A binder to this site on 2-amino-4-hydroxy-6-hydroxymethyldihydropteridine pyrophosphokinase from Desulfonauticus faces mixed chemistry. Aromatic and aliphatic side chains, which tend to favor burial, lie beside lysines and an arginine, which need water or polar partners. The challenge for our 77-residue helical minibinder is to accommodate both. All structures and binding outcomes here are computer predictions, not measurements.

Target sequence: MEFSYQPSYLSLYIGLGSNLGKSILYLKNAKKRLCSLRFLIFVKESKIYWTEPQEKLNQPWFANQVLKFYVPAHIDPKNLLKFTSKIEQEMGRVRKEKYGPRTIDIDILIYGNKILNDSKLFLPHPKITKRAFVLIPLQEIEPNIKLFDQPIVFYLNQLDYKLLGKKIWQKNY

Starting binder, our initial working design: MSEEERIDRAADLYAFISMAEEAREARKKYGGDVEEPEKKFGKRYDEMKEELKSIKDPEEREKRIEEIMEEAKRLEN

In silico complex, binder last:
């Protein structure tokens, strides 16, 4: 009997965001920490995009990036969430000197083809189709990806956004 | 699970573990990344699959398979 086996690792997409001071350094640090996880293989990363904040207060622009990894199918996405939450906490704890925002956000965007609607974790990420600062870098590294059977351009056409170079303006994200 | 399925699963997990280990070593030593990871994964999968098939003693083969499976379980630690 001939047995055919396909590789079982999944494509994992992670969104990074930072709007505190040395934001590029924080993105690089988060990438370094994620790459140190024994069960992830780094595949590729988007360029860094800059997103205008929506709040009335004059806050720094967000640096946003999307990373692609491979993850073995046997690794539970909730276990990954524990590690990404720990990285956020450690990086945010170092930066909690005032009332300031977190230094880093690490979002699990897509975990293979898994769909999860758990109180702790939603997959794909619930805001993924509404955020140009996720969709644009995701399209850069995966131009043919489909979200809910639609290409990324389908969702971008529904958003009130502007892209000039690496800068993104979006109303109501 | 058939023996062929266990061999394929072990080779798949071994290729992933080996690739993940190489990626961490490359970053530690050079700050670099592994190039063409899909291609290297396939090569390591093929090599391990052939290695497991070449073990004639079924008990020795199963022992090797179990070692790979146990290492894969420890990836989260």
């Amino acid at each position: 009997m001939e047995f055919s086996y396909q590789p079982s690792y999944l494509s994992l997409y992670i969104g990074l965001g930072s709007n505190l001071g040395k934001s590029i350094l924080y993105l690089k640090n988060a990438k370094k920490r994620l790459c140190s996880l024994r069960f992830l293989i780094f595949v590729k990363e988007s360029k860094i995009y800059w997103t205008e904040p929506q709040e009335k207060l004059n806050q720094p622009w967000f640096a946003n990036q999307v990373l692609k990894f491979y993850v073995p199918a046997h690794i539970d996405p909730k276990n990954l969430l524990k590690f990404t939450s720990k990285i956020e906490q450690e990086m945010g704890r170092v930066r909690k000197e005032k009332y300031g925002p977190r230094t880093i956000d690490i979002d699990i965007l897509i975990y293979g083809n898994k769909i999860l609607n758990d109180s702790k974790l939603f997959l794909p990420h619930p805001k993924i189709t509404k955020r140009a600062f996720v969709l644009i870098p995701l399209q850069e590294i995966e131009p043919n990806i489909k979200l809910f059977d639609q290409p990324i351009v389908f969702y971008l056409n529904q958003l009130d956004y502007k892209l000039l170079g690496k800068k993104i303006w979006q109303k109501n994200y | 699970m058939s023996e062929e399925e266990r061999i394929d699963r072990a080779a798949d997990l071994y290729a992933f573990i080996s690739m993940a280990e190489e990626a961490r070593e490359a970053r530690k030593k050079y700050g670099g990344d592994v190039e063409e990871p899909e291609k290297k994964f396939g090569k390591r999968y093929d090599e391990m699959k052939e290695e497991l098939k070449s073990i004639k003693d079924p008990e020795e083969r199963e022992k090797r398979i179990e070692e790979i499976m146990e290492e894969a379980k420890r990836l989260e630690n």

## Design 1: R9→Q and L13→E

Can the binder's first helix take different polar groups? Its R9 has no consistent target contact, and its L13 only grazes the target's H74.

Result: The pair is predicted to weaken binding severely, leaving no reliable bound arrangement. Either swap could be responsible.

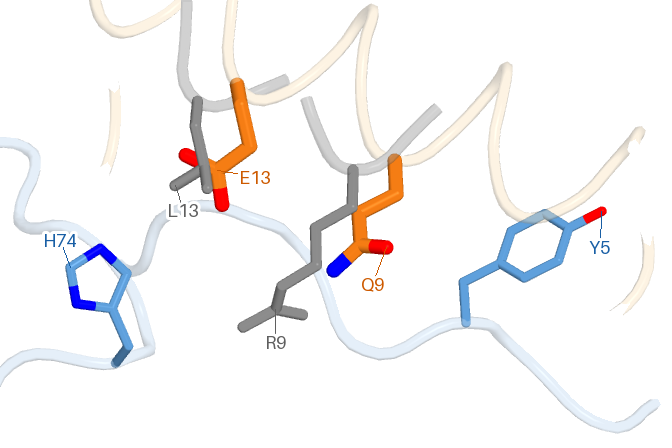
R9→Q and L13→E near the target's Y5 and H74, with old side chains gray, new ones orange and target residues blue. Each close-up shows one of several predicted models, with close polar atoms joined by dashes; only those that persist from model to model count as bonds in the text.

## Design 2: L75→A

What happens when a leucine in the third helix is trimmed? The binder's L75 rests against the target's R38 and F39.

Result: This is predicted to be highly damaging, and the binder finds no convincing placement. Alanine probably cannot cover the phenyl ring and arginine stem as leucine does.

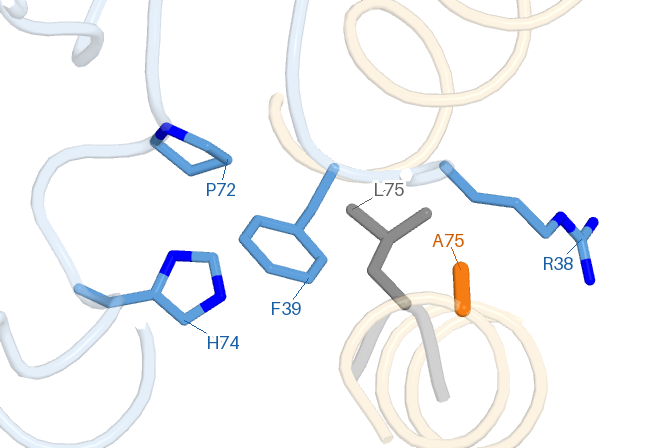
L75→A with the target's R38, F39, P72 and H74.

## Design 3: R9→A

Does the binder's R9 matter, given that it has no regular partner on the target?

Result: Alanine is expected to reduce affinity. It makes no lasting contact either, so the contacts leave the loss unexplained.

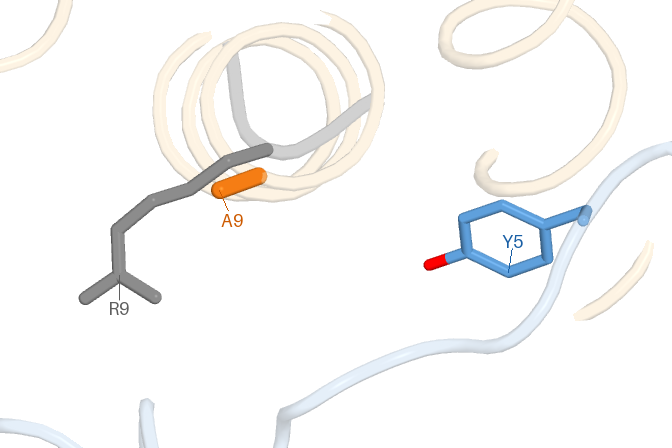
R9→A near the target's Y5.

## Design 4: R9→N

Would a short amide suit the place of that same unengaged arginine?

Result: Binding is predicted to be greatly impaired. The binder's N9 gains a backbone hydrogen bond with the target's S8, but hydrogen bonds to the target's R38 and H74 disappear, as does the packing of binder Y45 on target Y5. Arginine may support the binder's shape or placement indirectly.

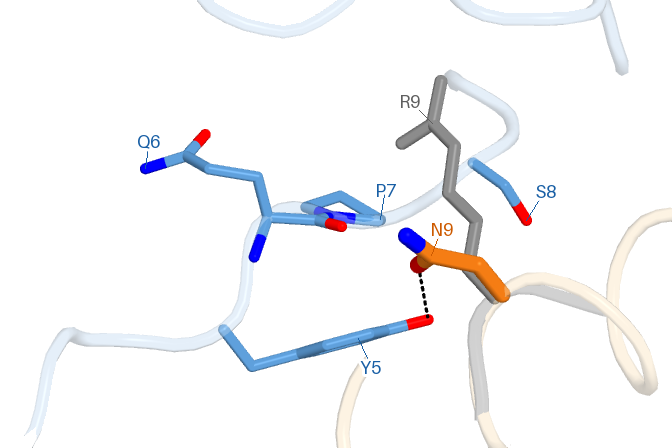
R9→N with the target's Y5, Q6, P7 and S8, the old binder overlaid on the new pose.

## Design 5: R24→K

Can lysine stand in for the binder's R24? This arginine lies against the target's R38, despite their like charges, and hydrogen-bonds to its backbone.

Result: The swap is predicted to be neutral, so the working design stands. Lysine lacks the hydrogen bond but leans on the target's S36, still near R38. A long, positive side chain seems sufficient.

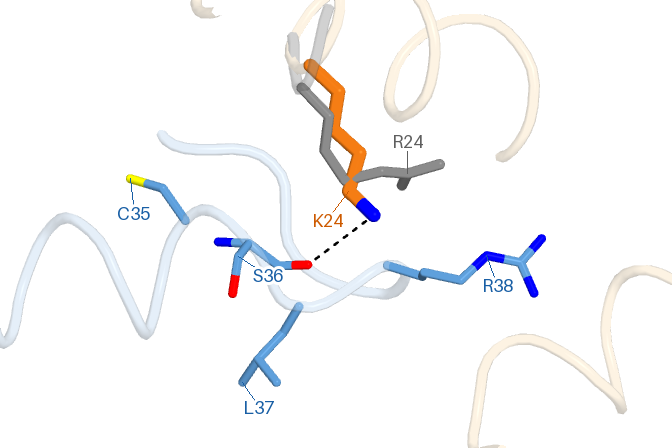
R24→K with the target's C35, S36, L37 and R38.

## Design 6: R27→F and F41→I

What if the binder gains a ring in one helix and loses one in another? Its R27 touches the target's C35 near the positive K31, while its F41 meets the target's P7 and Y9.

Result: The pair is predicted to strengthen binding and becomes the working design. The new F27 lies on the target's K32 and C35, and the new I41 on its Y5 and Y9. The binder's M19 also reaches the target's I41. Trading charge repulsion for nonpolar packing may help, but neither swap is tested alone.

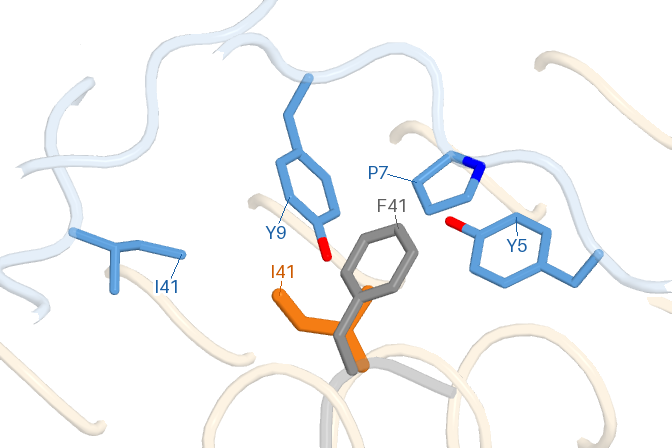
F41→I with the target's Y5, P7, Y9 and I41.

## Design 7: A20→Q and F27→Y

How does the first helix respond to added polar groups? The binder's A20 sits against the target's I41, and its F27 against the target's K32 and C35.

Result: Affinity is expected to fall sharply. Glutamine hydrogen-bonds to the backbone of the target's L37 and touches R38 and I41, while tyrosine keeps K32 but loses C35. Crowding or the cost of burying polar atoms could explain this, with neither swap singled out.

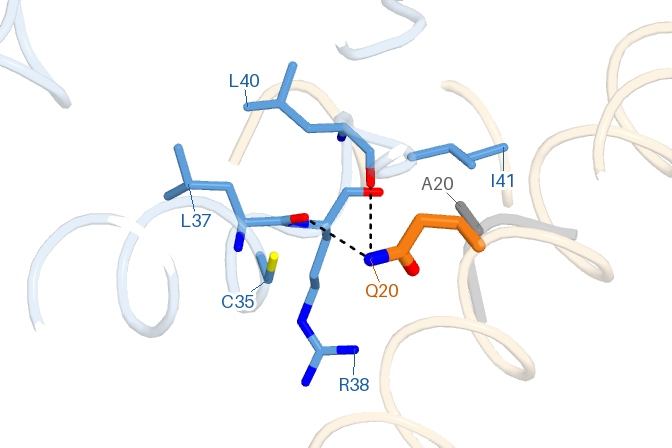
A20→Q with the target's C35, L37, R38, L40 and I41.

## Design 8: G42→F

Is there room for a ring in the second helix, where the binder's G42 just brushes the target's Y5?

Result: The swap is predicted to be strongly deleterious. Phenylalanine finds no stable partner, the binder shifts, and its E76 loses a hydrogen bond to the target's N79. The bulk probably does not fit the earlier arrangement.

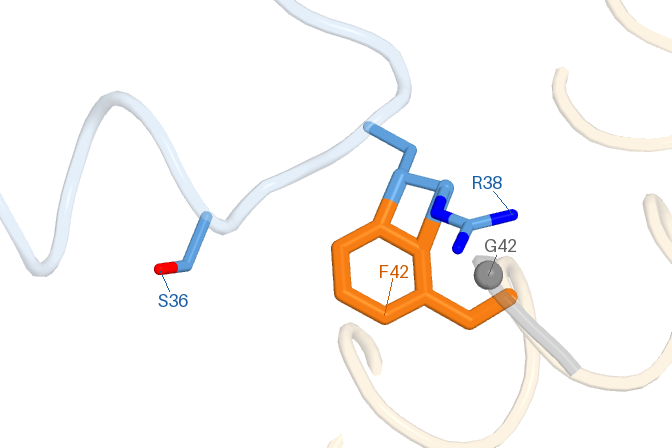
G42→F with the target's S36 and R38, the old binder overlaid on the new pose.

## Design 9: I41→V

How much does one carbon matter? The binder's I41 nestles against the target's Y5 and Y9.

Result: Valine is predicted to weaken binding drastically, with no credible complex emerging. It may be too short to fill a space that isoleucine or phenylalanine can reach.

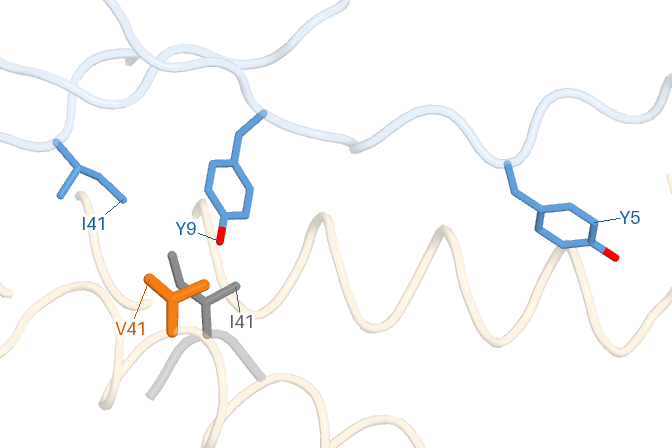
The binder's I41→V with the target's Y5, Y9 and I41.

## Design 10: R24→P

Can proline replace the binder's R24, which now rests on the target's S36 and R38?

Result: Proline is predicted to be very damaging, and the binder's placement becomes uncertain. It lacks both reach and a backbone NH, so it probably sacrifices packing and distorts the helix.

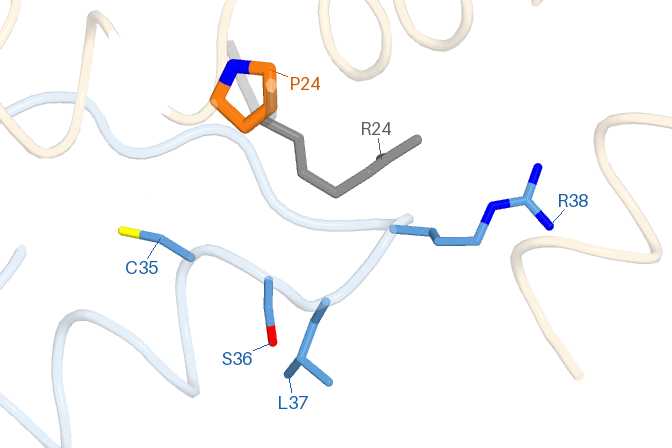
R24→P with the target's C35, S36, L37 and R38.

## Design 11: N77→D

Does charge at the binder's tail matter? Its N77 makes no sustained contact with the target.

Result: Aspartate is expected to enhance affinity and joins the working design. It has no steady partner either, but the neighboring E76 now packs against the target's N79. The extra negative charge may reposition the tail or complement this lysine-rich target.

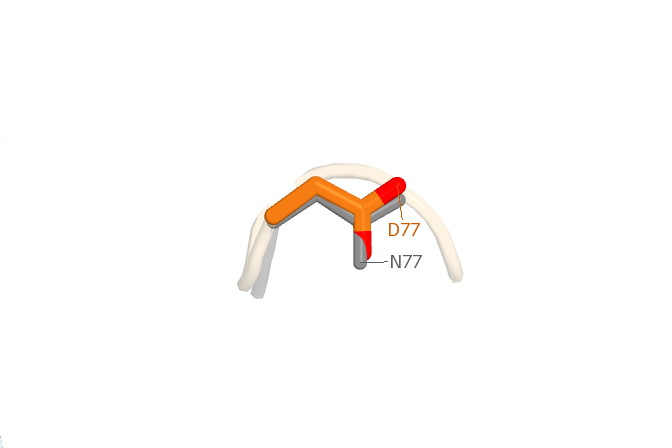
N77→D, with no target residue close enough to draw.

## Design 12: R24→D

What about an acid opposite the target's R38? The binder's R24 contacts S36 and R38 there and hydrogen-bonds to the latter's backbone.

Result: Charge reversal is predicted to impair binding severely. Aspartate hardly reaches R38, and the binder moves, losing contacts with the target's F39, Y70 and Y5. Since lysine is tolerated in the predictions, length may count for more than opposite charge.

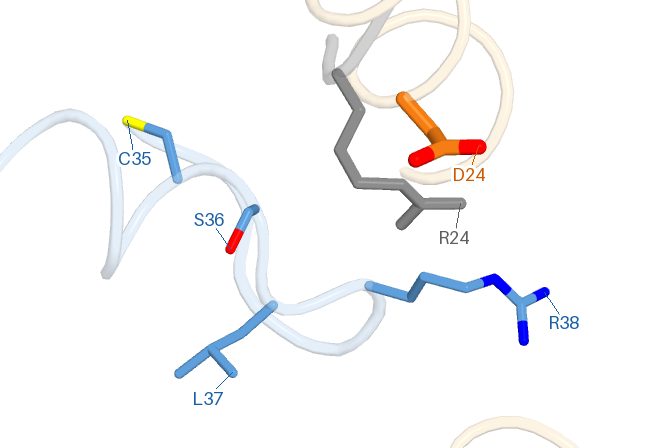
R24→D with the target's C35, S36, L37 and R38.

## Design 13: E36→D

What does shortening a loop acid do? The binder's E36 has no persistent target contact.

Result: The swap is predicted to be tolerated, without a gain, and is not kept. Aspartate preserves the charge and likewise stays unengaged.

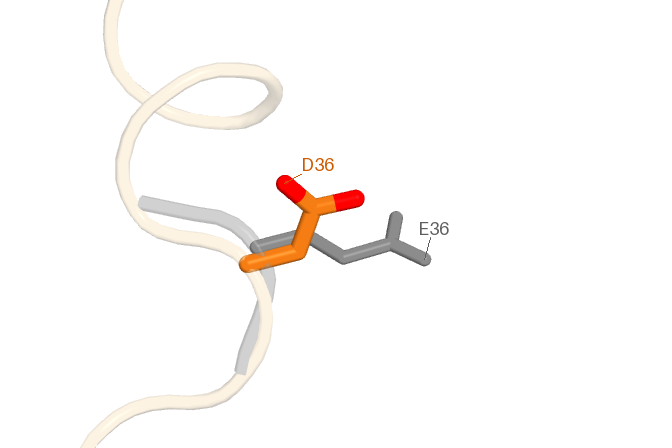
E36→D, with no target residue close enough to draw.

## Design 14: D33→A

How does alanine compare with the binder's D33, a loop residue pressed against the target's F42?

Result: It is predicted to improve binding and enters the working design. Alanine touches the target's F42 and V43, and the binder's F27 extends its contacts to K31 and F42. Removing a carboxylate from this greasy patch probably eases the cost of shedding water and allows closer packing.

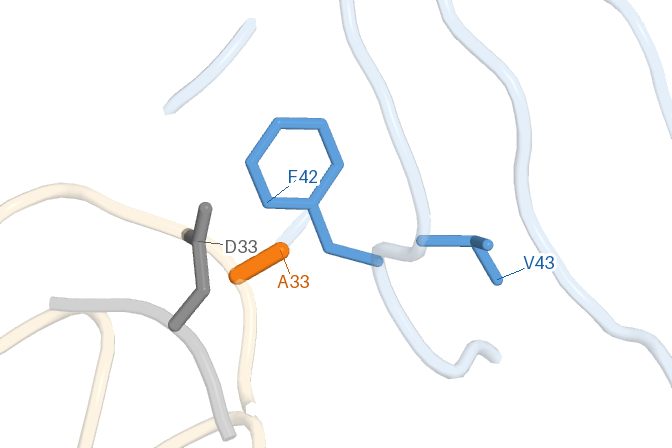
D33→A with the target's F42 and V43.

## Design 15: K53→P

Can the second helix take a proline at the binder's K53, which forms a salt bridge with the target's E2?

Result: The effect is predicted to be neutral, and the working design keeps lysine. The bridge disappears, suggesting that this peripheral ion pair contributes little.

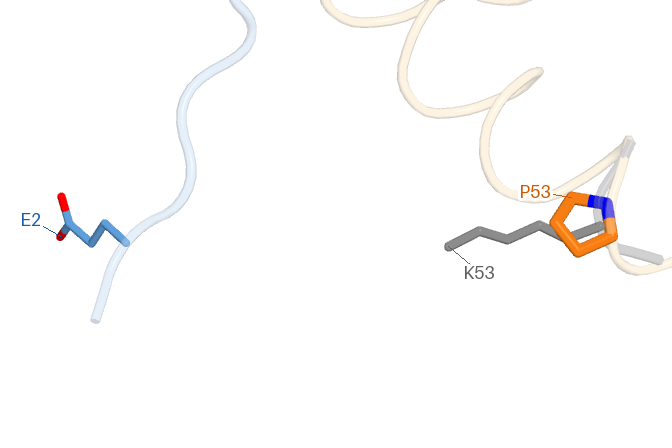
K53→P with the target's E2.

## Design 16: F16→A and F27→Y

What follows from altering both phenylalanines in the first helix? The binder's F16 sits among the target's Y9, F39, I41, Y70, V71 and P72, while its F27 covers K31, K32, C35 and F42.

Result: The pair is predicted to be highly deleterious. Tyrosine retains its partners, but alanine keeps only P72, and the binder's D12 loses hydrogen bonds to the target's Y5 and S8 backbone. An emptied hydrophobic pocket is a likely cause, although tyrosine, also present in design 7, may contribute.

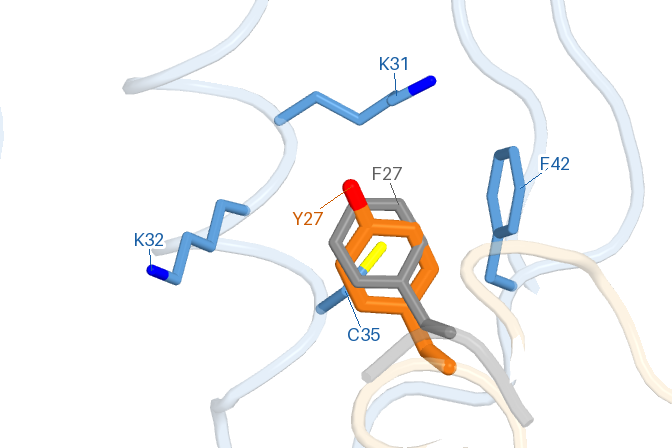
F27→Y with the target's K31, K32, C35 and F42.

## The resulting binder

Design 14 is the best overall, combining R27→F, F41→I, N77→D and D33→A. It is predicted to bind far more strongly than the starting binder, with a confidently modelled interface.

Final sequence: MSEEERIDRAADLYAFISMAEEAREAFKKYGGAVEEPEKKIGKRYDEMKEELKSIKDPEEREKRIEEIMEEAKRLED

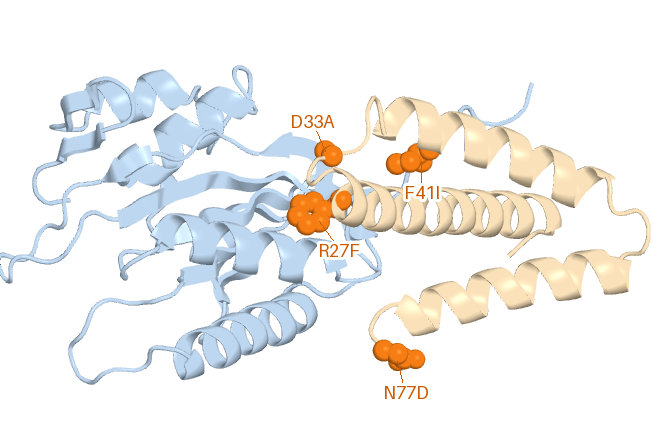
The final complex, with the target pale blue, the binder pale orange and side chains that differ from the start as orange spheres.

## What this target wants

The predictions favor well-fitted nonpolar side chains. The binder's F16 fills the target's aromatic cluster, its I41 meets Y5 and Y9, and its L75 covers R38 and F39. The binder's F27 and small A33 share the patch around the target's F42. The evidence for F16 and F27 comes only from paired swaps.

Among polar binder positions, the predictions favor arginine at 9, arginine or lysine at 24, and aspartate at 77. The binder's D12, E38 and E76 supply hydrogen bonds but are never swapped.

They disfavor trimming the binder's I41 or L75, a bulky ring at 42, proline or aspartate at 24, and aspartate at 33. Glutamine at 20 and tyrosine at 27 deserve caution, though neither is tested alone.